# Designing a nanobody against a bacterial UPF0033 domain

The target is a bacterial UPF0033 domain-containing protein.

Target sequence: MKVDRELDLRGEVCPFTFVKSKLIIEQMNIGEVLKVILDYYPSVENVPKSMKEEYQEVLAVKQIGENLWEVYIRKAR

Starting nanobody, numbered sequentially along its chain: QVQLVESGGGLVQAGGSLRLSCAASGRIYPDLIIGWFRQAPGKERDIVAAILLSGGSIYYADSVKGRFTISRDNAKNTVYLQMNSLKPEDTAVYYCNATNLNSRFRRTPLSWGQGTQVTVSS

Computed backbone of the complex, before any changes:
């Protein structure tokens, strides 16, 4: 999957995980893909939820290790 | 790192307005985010609004959308929180903080100032 922007949020907790995700995707162009790296389990639910509330497209939520996830979001709006 | 000086709090009647200022100095990176948080007695510190200084992206908590406006003056490294239509529920100590988007190379510790009291009377 092509990734246009990467946001490494390891060590971050709510609300910074979803706040930072919102702040960066607003600056991206429609069709671009943001990859967000998380190591805080509650954010694995909250980041996709907050992106859907902003009418963005959540492409994937992948666990890539112990307490390590990647969330892929396409800028749709 | 980044030093923050908060000002503008006070006592106001419900329906009134206040403008808070957060002056930033020190090491200011392009990906700096300035956020406003508030804490009422016995409650956790909740985010109110945030602005990414490069590009000007803005976040508002649902409870303040349409009433509060965050803005910036990059020449002065100052962020403002214009608070309109204030309610007694907005009563809290307001803090600003600074963080950076890219935490890979540096965890920016959340540095809280002493805060500025906002009291909204009915």
């Amino acid at each position: 999957m092509k990734v246009d922007r990467e946001l490494d949020l390891r060590g971050e907790v709510c609300p910074f995980t979803f706040v930072k995700s919102k702040l960066i995707i607003e600056q991206m162009n429609i069709g671009e893909v943001l990859k967000v790296i998380l190591d805080y389990y509650p954010s694995v639910e909250n980041v996709p939820k907050s992106m859907k509330e902003e009418y963005q497209e959540v492409l994937a939520v992948k666990q890539i290790g112990e307490n390590l996830w990647e969330v892929y979001i396409r800028k749709a709006r | 790192q980044v030093q923050l000086v908060e000002s503008g709090g006070g006592l106001v009647q419900a329906g009134g307005s206040l403008r808070l200022s957060c002056a930033a100095s020190g090491r200011i990176y392009p990906d700096l985010i300035i956020g406003w948080f508030r804490q009422a007695p016995g409650k956790e510190r909740d985010i109110v609004a945030a602005i990414l200084l490069s590009g000007g992206s803005i976040y508002y908590a649902d409870s303040v959308k349409g009433r509060f406006t965050i803005s910036r003056d990059n020449a002065k490294n100052t962020v403002y929180l214009q608070m309109n239509s204030l309610k007694p529920e907005d009563t809290a100590v307001y803090y600003c903080n600074a963080t950076n988007l890219n935490s890979r190379f540096r965890r920016t510790p959340l540095s809280w100032g002493q805060g500025t009291q906002v009291t909204v009377s009915s």

All structures and binding outcomes here come from computation, not measurement.

## The CDR2 and CDR3 loops

Round 1. What happens with threonine in place of Ser57 in CDR2 and asparagine in place of Ser103 in CDR3?

Result: Predicted binding is reduced. Thr57 keeps serine's hydrogen bond to the target's Leu23 backbone, and Asn103 gains bonds to target Glu12 and Lys20. However, binder Ile58 loses its backbone bond to target Glu26, and packing on target Pro15 and Phe16 thins, which may outweigh the gains.

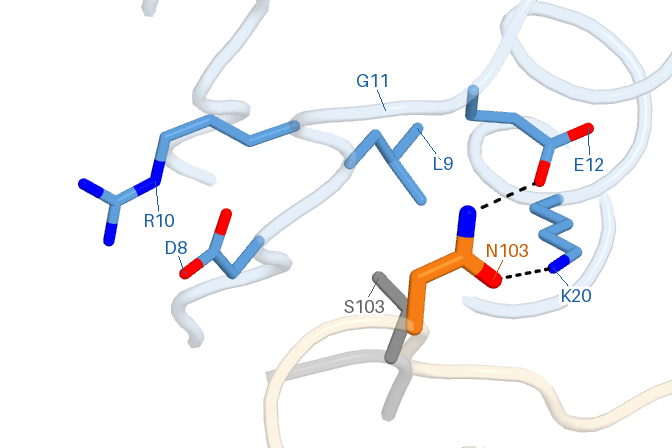
Asparagine in place of Ser103 near target Glu12 and Lys20, with the old side chain gray, the new one orange and target residues blue. The close-ups each come from a single predicted structure, whose polar contacts are dashed; the text counts only contacts that most of the models share.

Round 2. How does CDR3 take tryptophan in place of Leu101 and glutamate in place of Arg107?

Result: The pair is predicted to destabilize the complex greatly. Leu101 lies against target Leu7, Lys20 and Ile24, whereas the bulkier tryptophan leaves Lys20 and reaches Arg5, perhaps too large for the spot. Position 107 has no lasting contact either way.

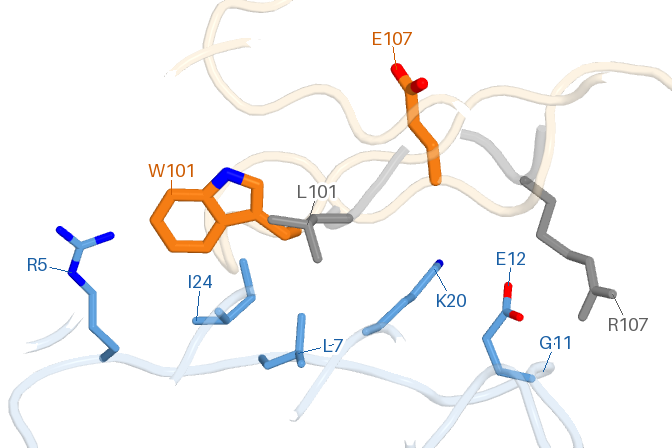
Tryptophan in place of Leu101 and glutamate in place of Arg107, with target Arg5, Leu7, Lys20 and Ile24.

Round 3. What about lysine in place of Leu52 in CDR2 and valine in place of Leu110 in CDR3?

Result: This variant is expected to be a much weaker binder. The leucines had covered target Leu23 and Phe16, respectively, and the variant cannot be placed reliably. A charge beside oily Leu23 is a plausible cause.

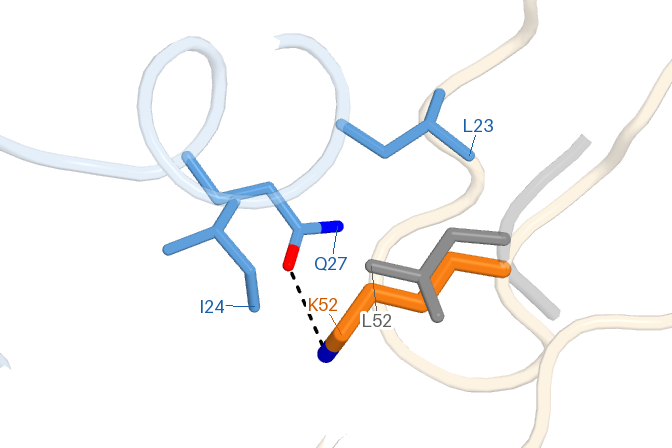
Lysine in place of Leu52, near target Leu23, Ile24 and Gln27.

Round 4. What if CDR2 has serine in place of Gly56 and glycine in place of Ser57?

Result: Predicted binding is reduced. Ser56 only grazes the target, and Gly57 has no hydroxyl to bond with the target's Leu23 backbone. Binder Ser54 also loses its backbone bond to target Gln27, suggesting a looser loop.

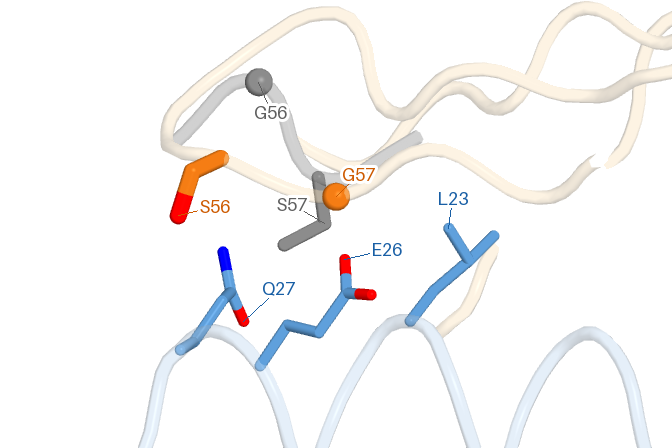
Serine in place of Gly56 and glycine in place of Ser57, with target Leu23, Glu26 and Gln27.

## The helix face and the strand beside it

Round 5. What comes of valine in place of Ile33 in CDR1 and glutamate in place of Leu110?

Result: These mutations are predicted to stabilize the complex, and both enter the working design. The smaller Val33 keeps target Leu23 but releases Lys20, while Glu110 only brushes Phe16. The gains appear elsewhere: binder Ser103 pairs backbone to backbone with Asp8 on the target's strand, and binder Arg104 no longer sits near the like charge of target Arg10. CDR3 seems to settle better, though neither mutation can be credited alone.

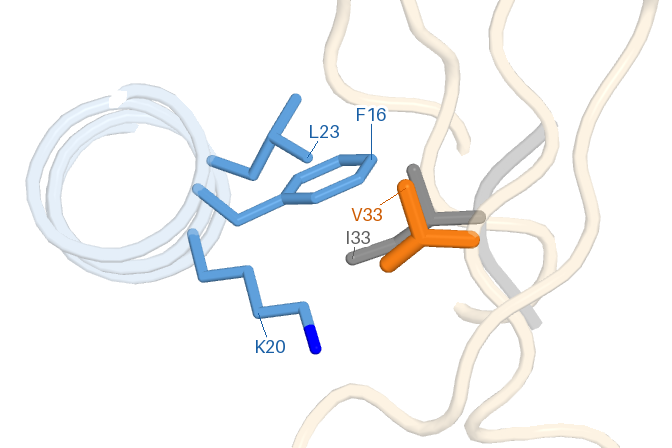
Valine in place of Ile33, with target Phe16, Lys20 and Leu23.

Round 6. How does the working design fare with proline in place of Leu101 and threonine in place of Ser103?

Result: Predicted binding is sharply reduced. Pro101 keeps target Leu7 but loses Lys20, and Thr103 gives up serine's hydrogen bonds to target Asp8 and Arg10. Proline's ring and threonine's branch both restrict the backbone, so either could pull the loop off the strand.

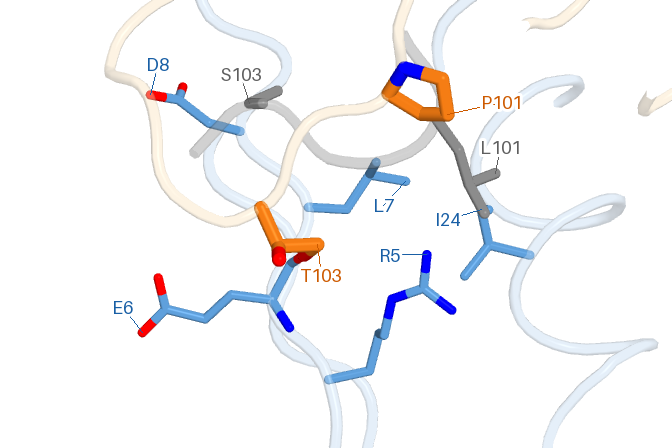
Proline in place of Leu101 and threonine in place of Ser103 near target Leu7 and Asp8, with the old binder laid onto the new pose.

Round 7. What follows from glycine in place of Ser54 in CDR2 and glycine in place of Ser103?

Result: A weaker binder is expected. Gly54 retains the bond to target Gln27, which needs only backbone. Gly103 loses its hold on target Asp8, Leu9 and Arg10, suggesting that a side chain here helps steady the loop.

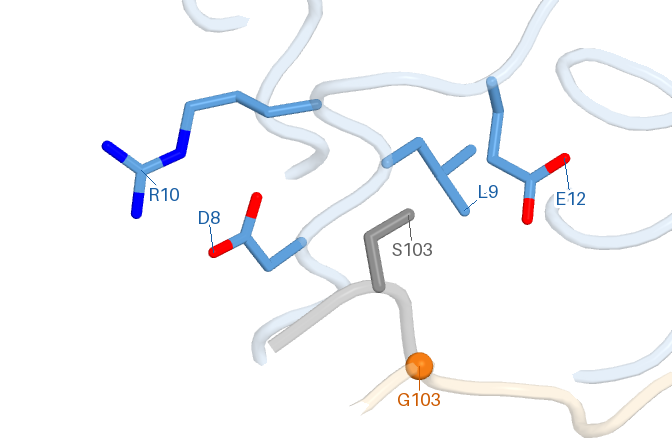
Glycine in place of Ser103, beside target Asp8, Leu9 and Arg10.

Round 8. What do asparagine in place of Leu52 and proline in place of Ser57 do?

Result: They are predicted to destabilize the complex severely, and no dependable binding arrangement emerges. Both original residues rest on target Leu23. Asparagine offers less oily surface, and proline cannot donate serine's hydrogen bond, so either may contribute.

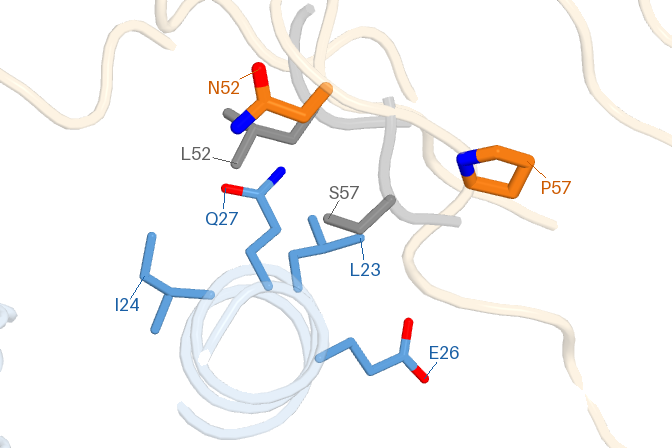
Asparagine in place of Leu52 and proline in place of Ser57 near target Leu23 and Gln27, with the variant laid onto the earlier design's pose.

Round 9. How about lysine in place of Gly55 in CDR2 and serine in place of Thr99 in CDR3?

Result: Predicted binding is greatly reduced. Ser99 keeps the hydrogen bond to target Lys20 but lacks threonine's packing against it and Phe16. Lys55 leans on target Gln27, while binder Ser54 loses its bond there and binder Leu52 leaves target Leu23. Replacing the flexible glycine may distort CDR2.

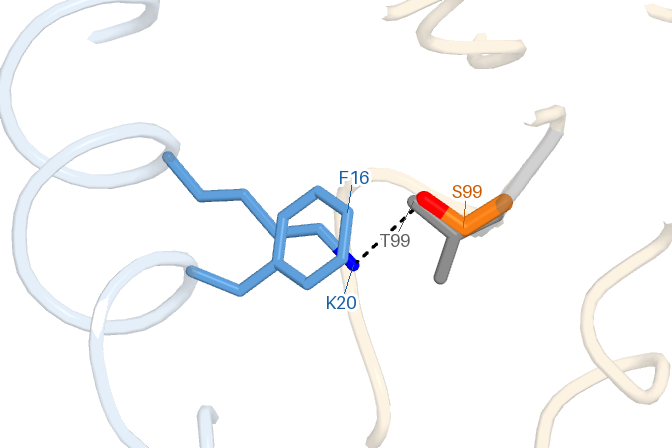
Serine in place of Thr99, with target Phe16 and Lys20.

Round 10. What is the effect of isoleucine in place of Leu101 and asparagine in place of Ser103?

Result: This variant is expected to be a stronger binder and becomes the working design. Ile101 trades target Leu7 for Leu23 and Ile24 while keeping Lys20, which plausibly fits the helix's nonpolar surface better. Asn103 preserves the bonds to the backbone of target Asp8 and Arg10. The same asparagine was in round 1's losing pair, so a mutation's company matters.

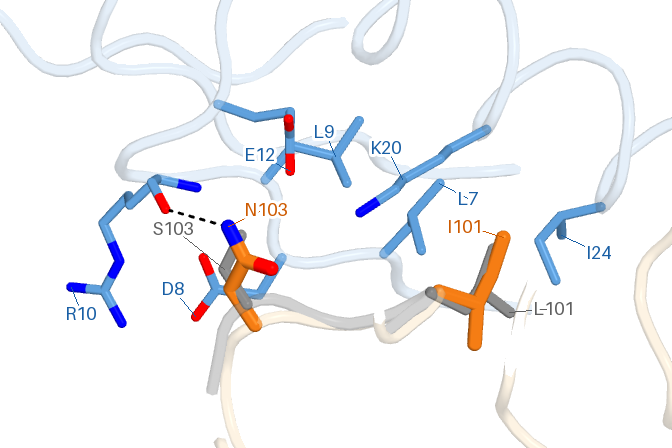
Isoleucine in place of Leu101 and asparagine in place of Ser103, with target Leu7, Asp8, Arg10, Lys20 and Ile24.

## The helix end and the charged side chains

Round 11. What happens in CDR2 with leucine in place of Ser57 and tyrosine in place of Ile58?

Result: A large destabilization of the complex is predicted. Leu57 touches target Gln27 but cannot make serine's hydrogen bonds to it or to the Leu23 backbone. Tyr58, like isoleucine, only skims the target. Binder Leu52 and Ser54 lose contacts too, suggesting a displaced loop.

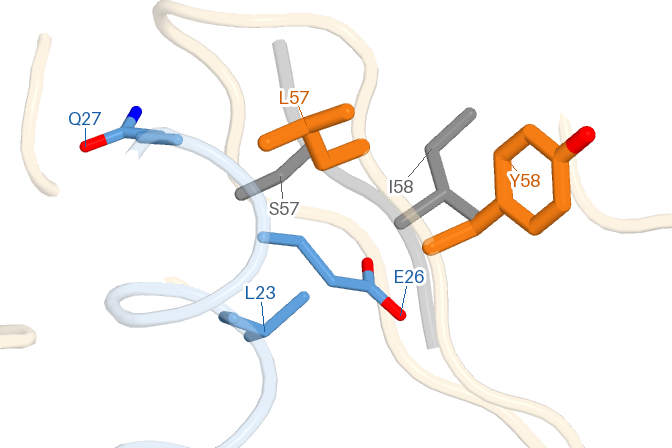
Leucine in place of Ser57 and tyrosine in place of Ile58, with target Leu23, Glu26 and Gln27.

Round 12. How do aspartate in place of Tyr59 in CDR2 and aspartate in place of Asn103 perform?

Result: The variant is expected to be a far weaker binder. Salt bridges form, from Asp59 to target Lys22 and from Asp103 to target Lys20. But tyrosine's packing on target Val19 disappears, and Asp103 abandons the strand and sits near the target's negative Glu12. The new charge pairs apparently cannot repay those costs.

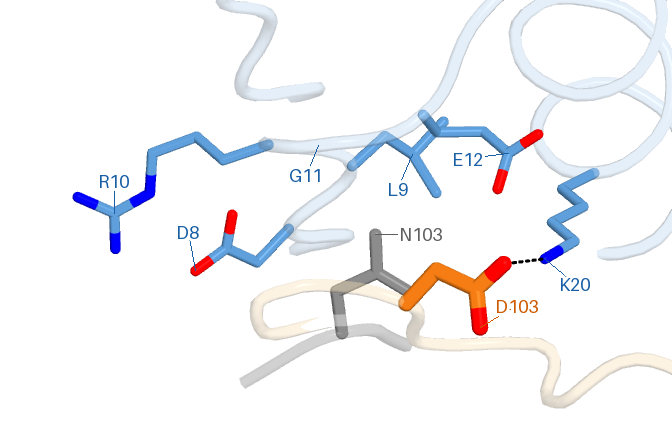
Aspartate in place of Asn103, with target Asp8, Arg10, Glu12 and Lys20.

Round 13. What about aspartate in place of Thr99 and leucine in place of Glu110?

Result: Predicted binding is improved, and both mutations join the working design. Asp99 gives up packing on target Phe16 and turns the hydrogen bond to Lys20 into a salt bridge. It lies near target Glu12, but binder Arg106 now pairs with that glutamate, possibly easing the repulsion. Leu110, the starting residue restored, makes no lasting contact, although removing a negative charge could matter too.

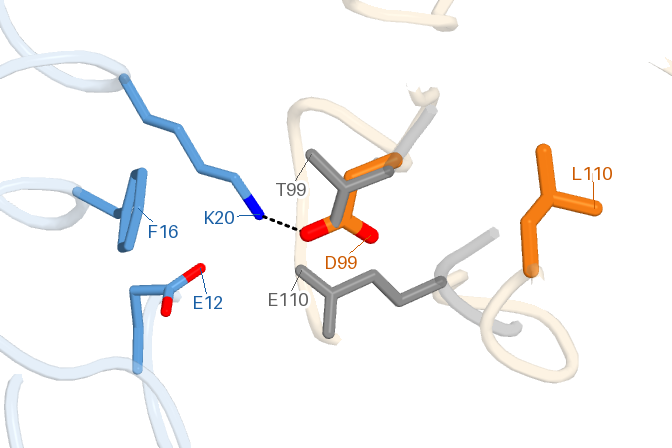
Aspartate in place of Thr99 and leucine in place of Glu110, with target Glu12, Phe16 and Lys20.

Round 14. What if there is arginine in place of Gly56 and asparagine in place of Ser57?

Result: The pair is predicted to destabilize the complex substantially. Arg56 finds no steady partner. Asn57 still bonds to target Gln27 but misses the Leu23 backbone, and binder Ser54 loses its backbone bond to Gln27, though another hydrogen bond replaces it. Precise loop geometry may matter more than polarity alone.

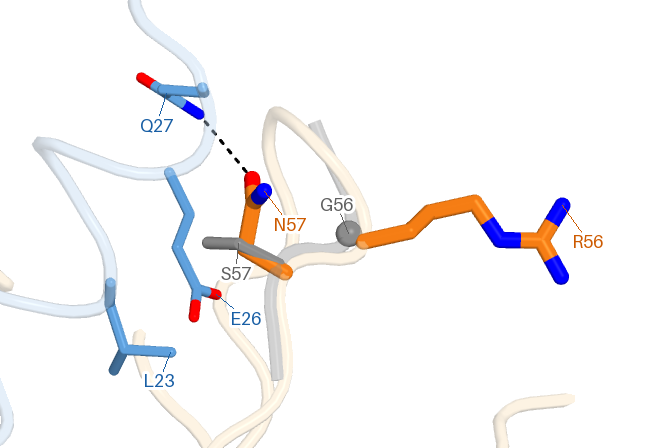
Arginine in place of Gly56 and asparagine in place of Ser57, with target Leu23, Glu26 and Gln27.

## The hydrophobic patch and its rim

Round 15. What comes of phenylalanine in place of Leu52 and leucine in place of Ile101?

Result: Predicted binding is much reduced. Phe52 shifts from target Leu23 to Gln27, Leu101 keeps Lys20 and Ile24 but loses Leu23, and binder Tyr59 leaves Leu23 as well. Both replacements are hydrophobic, so shape seems to count in covering this leucine.

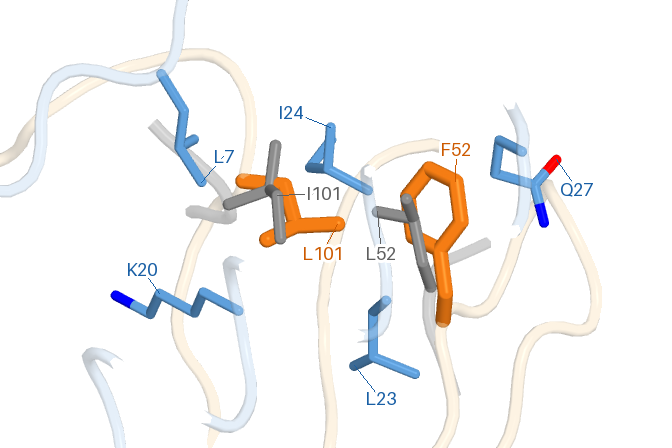
Phenylalanine in place of Leu52 and leucine in place of Ile101, with target Lys20, Leu23, Ile24 and Gln27.

Round 16. How does CDR3 respond to aspartate in place of Asn102 and aspartate in place of Thr108?

Result: Predicted binding is essentially unchanged, and the working design stays as it is. Asp102 keeps contact with target Leu7 and bonds to the Asp8 backbone, but nears Asp8's negative charge, so the effects may cancel. Position 108 has no steady contact in either form.

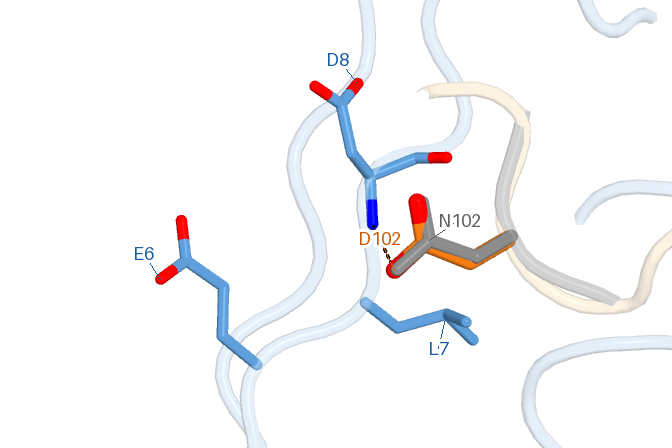
Aspartate in place of Asn102, beside target Glu6, Leu7 and Asp8.

Round 17. What happens with methionine in place of Ser57 and glutamine in place of Ile101?

Result: A much weaker binder is expected, with no trustworthy placement on the target. Methionine lacks the hydroxyl that bonded to target Leu23 and Gln27, and glutamine brings a polar group where isoleucine lay on Leu23 and Ile24. Either could undermine the fit.

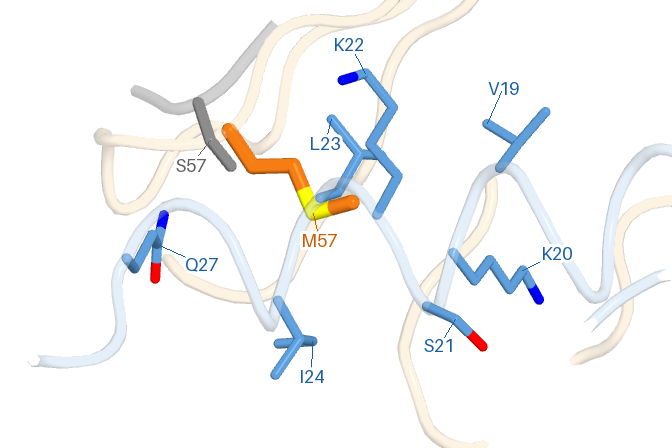
Methionine in place of Ser57 near target Leu23 and Gln27, with the variant laid onto the earlier design's pose.

## What this target wants from a binder

The best design is the one from round 13, carrying Val33, Asp99, Ile101 and Asn103. Its predicted binding is greatly improved over the start, and its interface is modelled with confidence.

Final sequence: QVQLVESGGGLVQAGGSLRLSCAASGRIYPDLVIGWFRQAPGKERDIVAAILLSGGSIYYADSVKGRFTISRDNAKNTVYLQMNSLKPEDTAVYYCNADNINNRFRRTPLSWGQGTQVTVSS

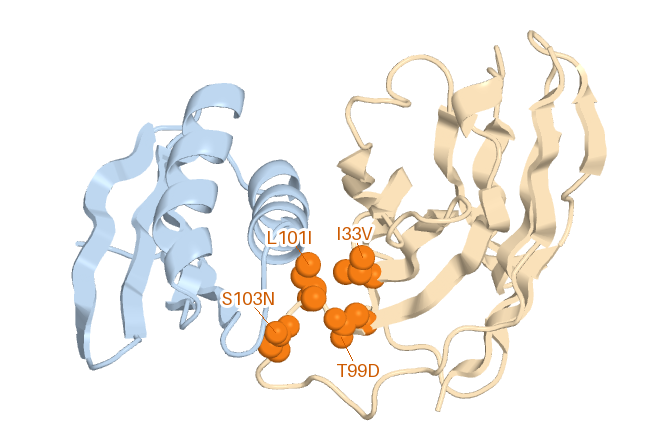
The whole final complex, with the target pale blue, the binder pale orange and side chains that differ from the start as orange spheres.

Because mutations came in pairs, preferences at single positions are inferences. The predictions favor well-fitted nonpolar cover for the target's helical face. Binder Val33, Leu52 and Ile101 surround target Leu23, the aromatic Tyr59 spans target Phe18, Val19, Lys22 and Leu23, and framework Phe37 and Ile47 meet target Phe16.

At the helix end, they favor a compact CDR2, with glycines at 55 and 56 and a small hydroxyl at 57 bonding to target Gln27 and the Leu23 backbone. Every variant that replaces Ser57 ranks lower, even with threonine.

In CDR3, they favor a small polar residue at 103, serine or asparagine, whose backbone pairs with target Asp8. Complementary charges also feature, with binder Asp99 facing target Lys20 and binder Arg106 facing target Glu12.

The predictions argue against polar, charged or aromatic replacements at 52, against tryptophan, proline or glutamine at 101, and against salt bridges bought at the expense of helix packing or strand pairing.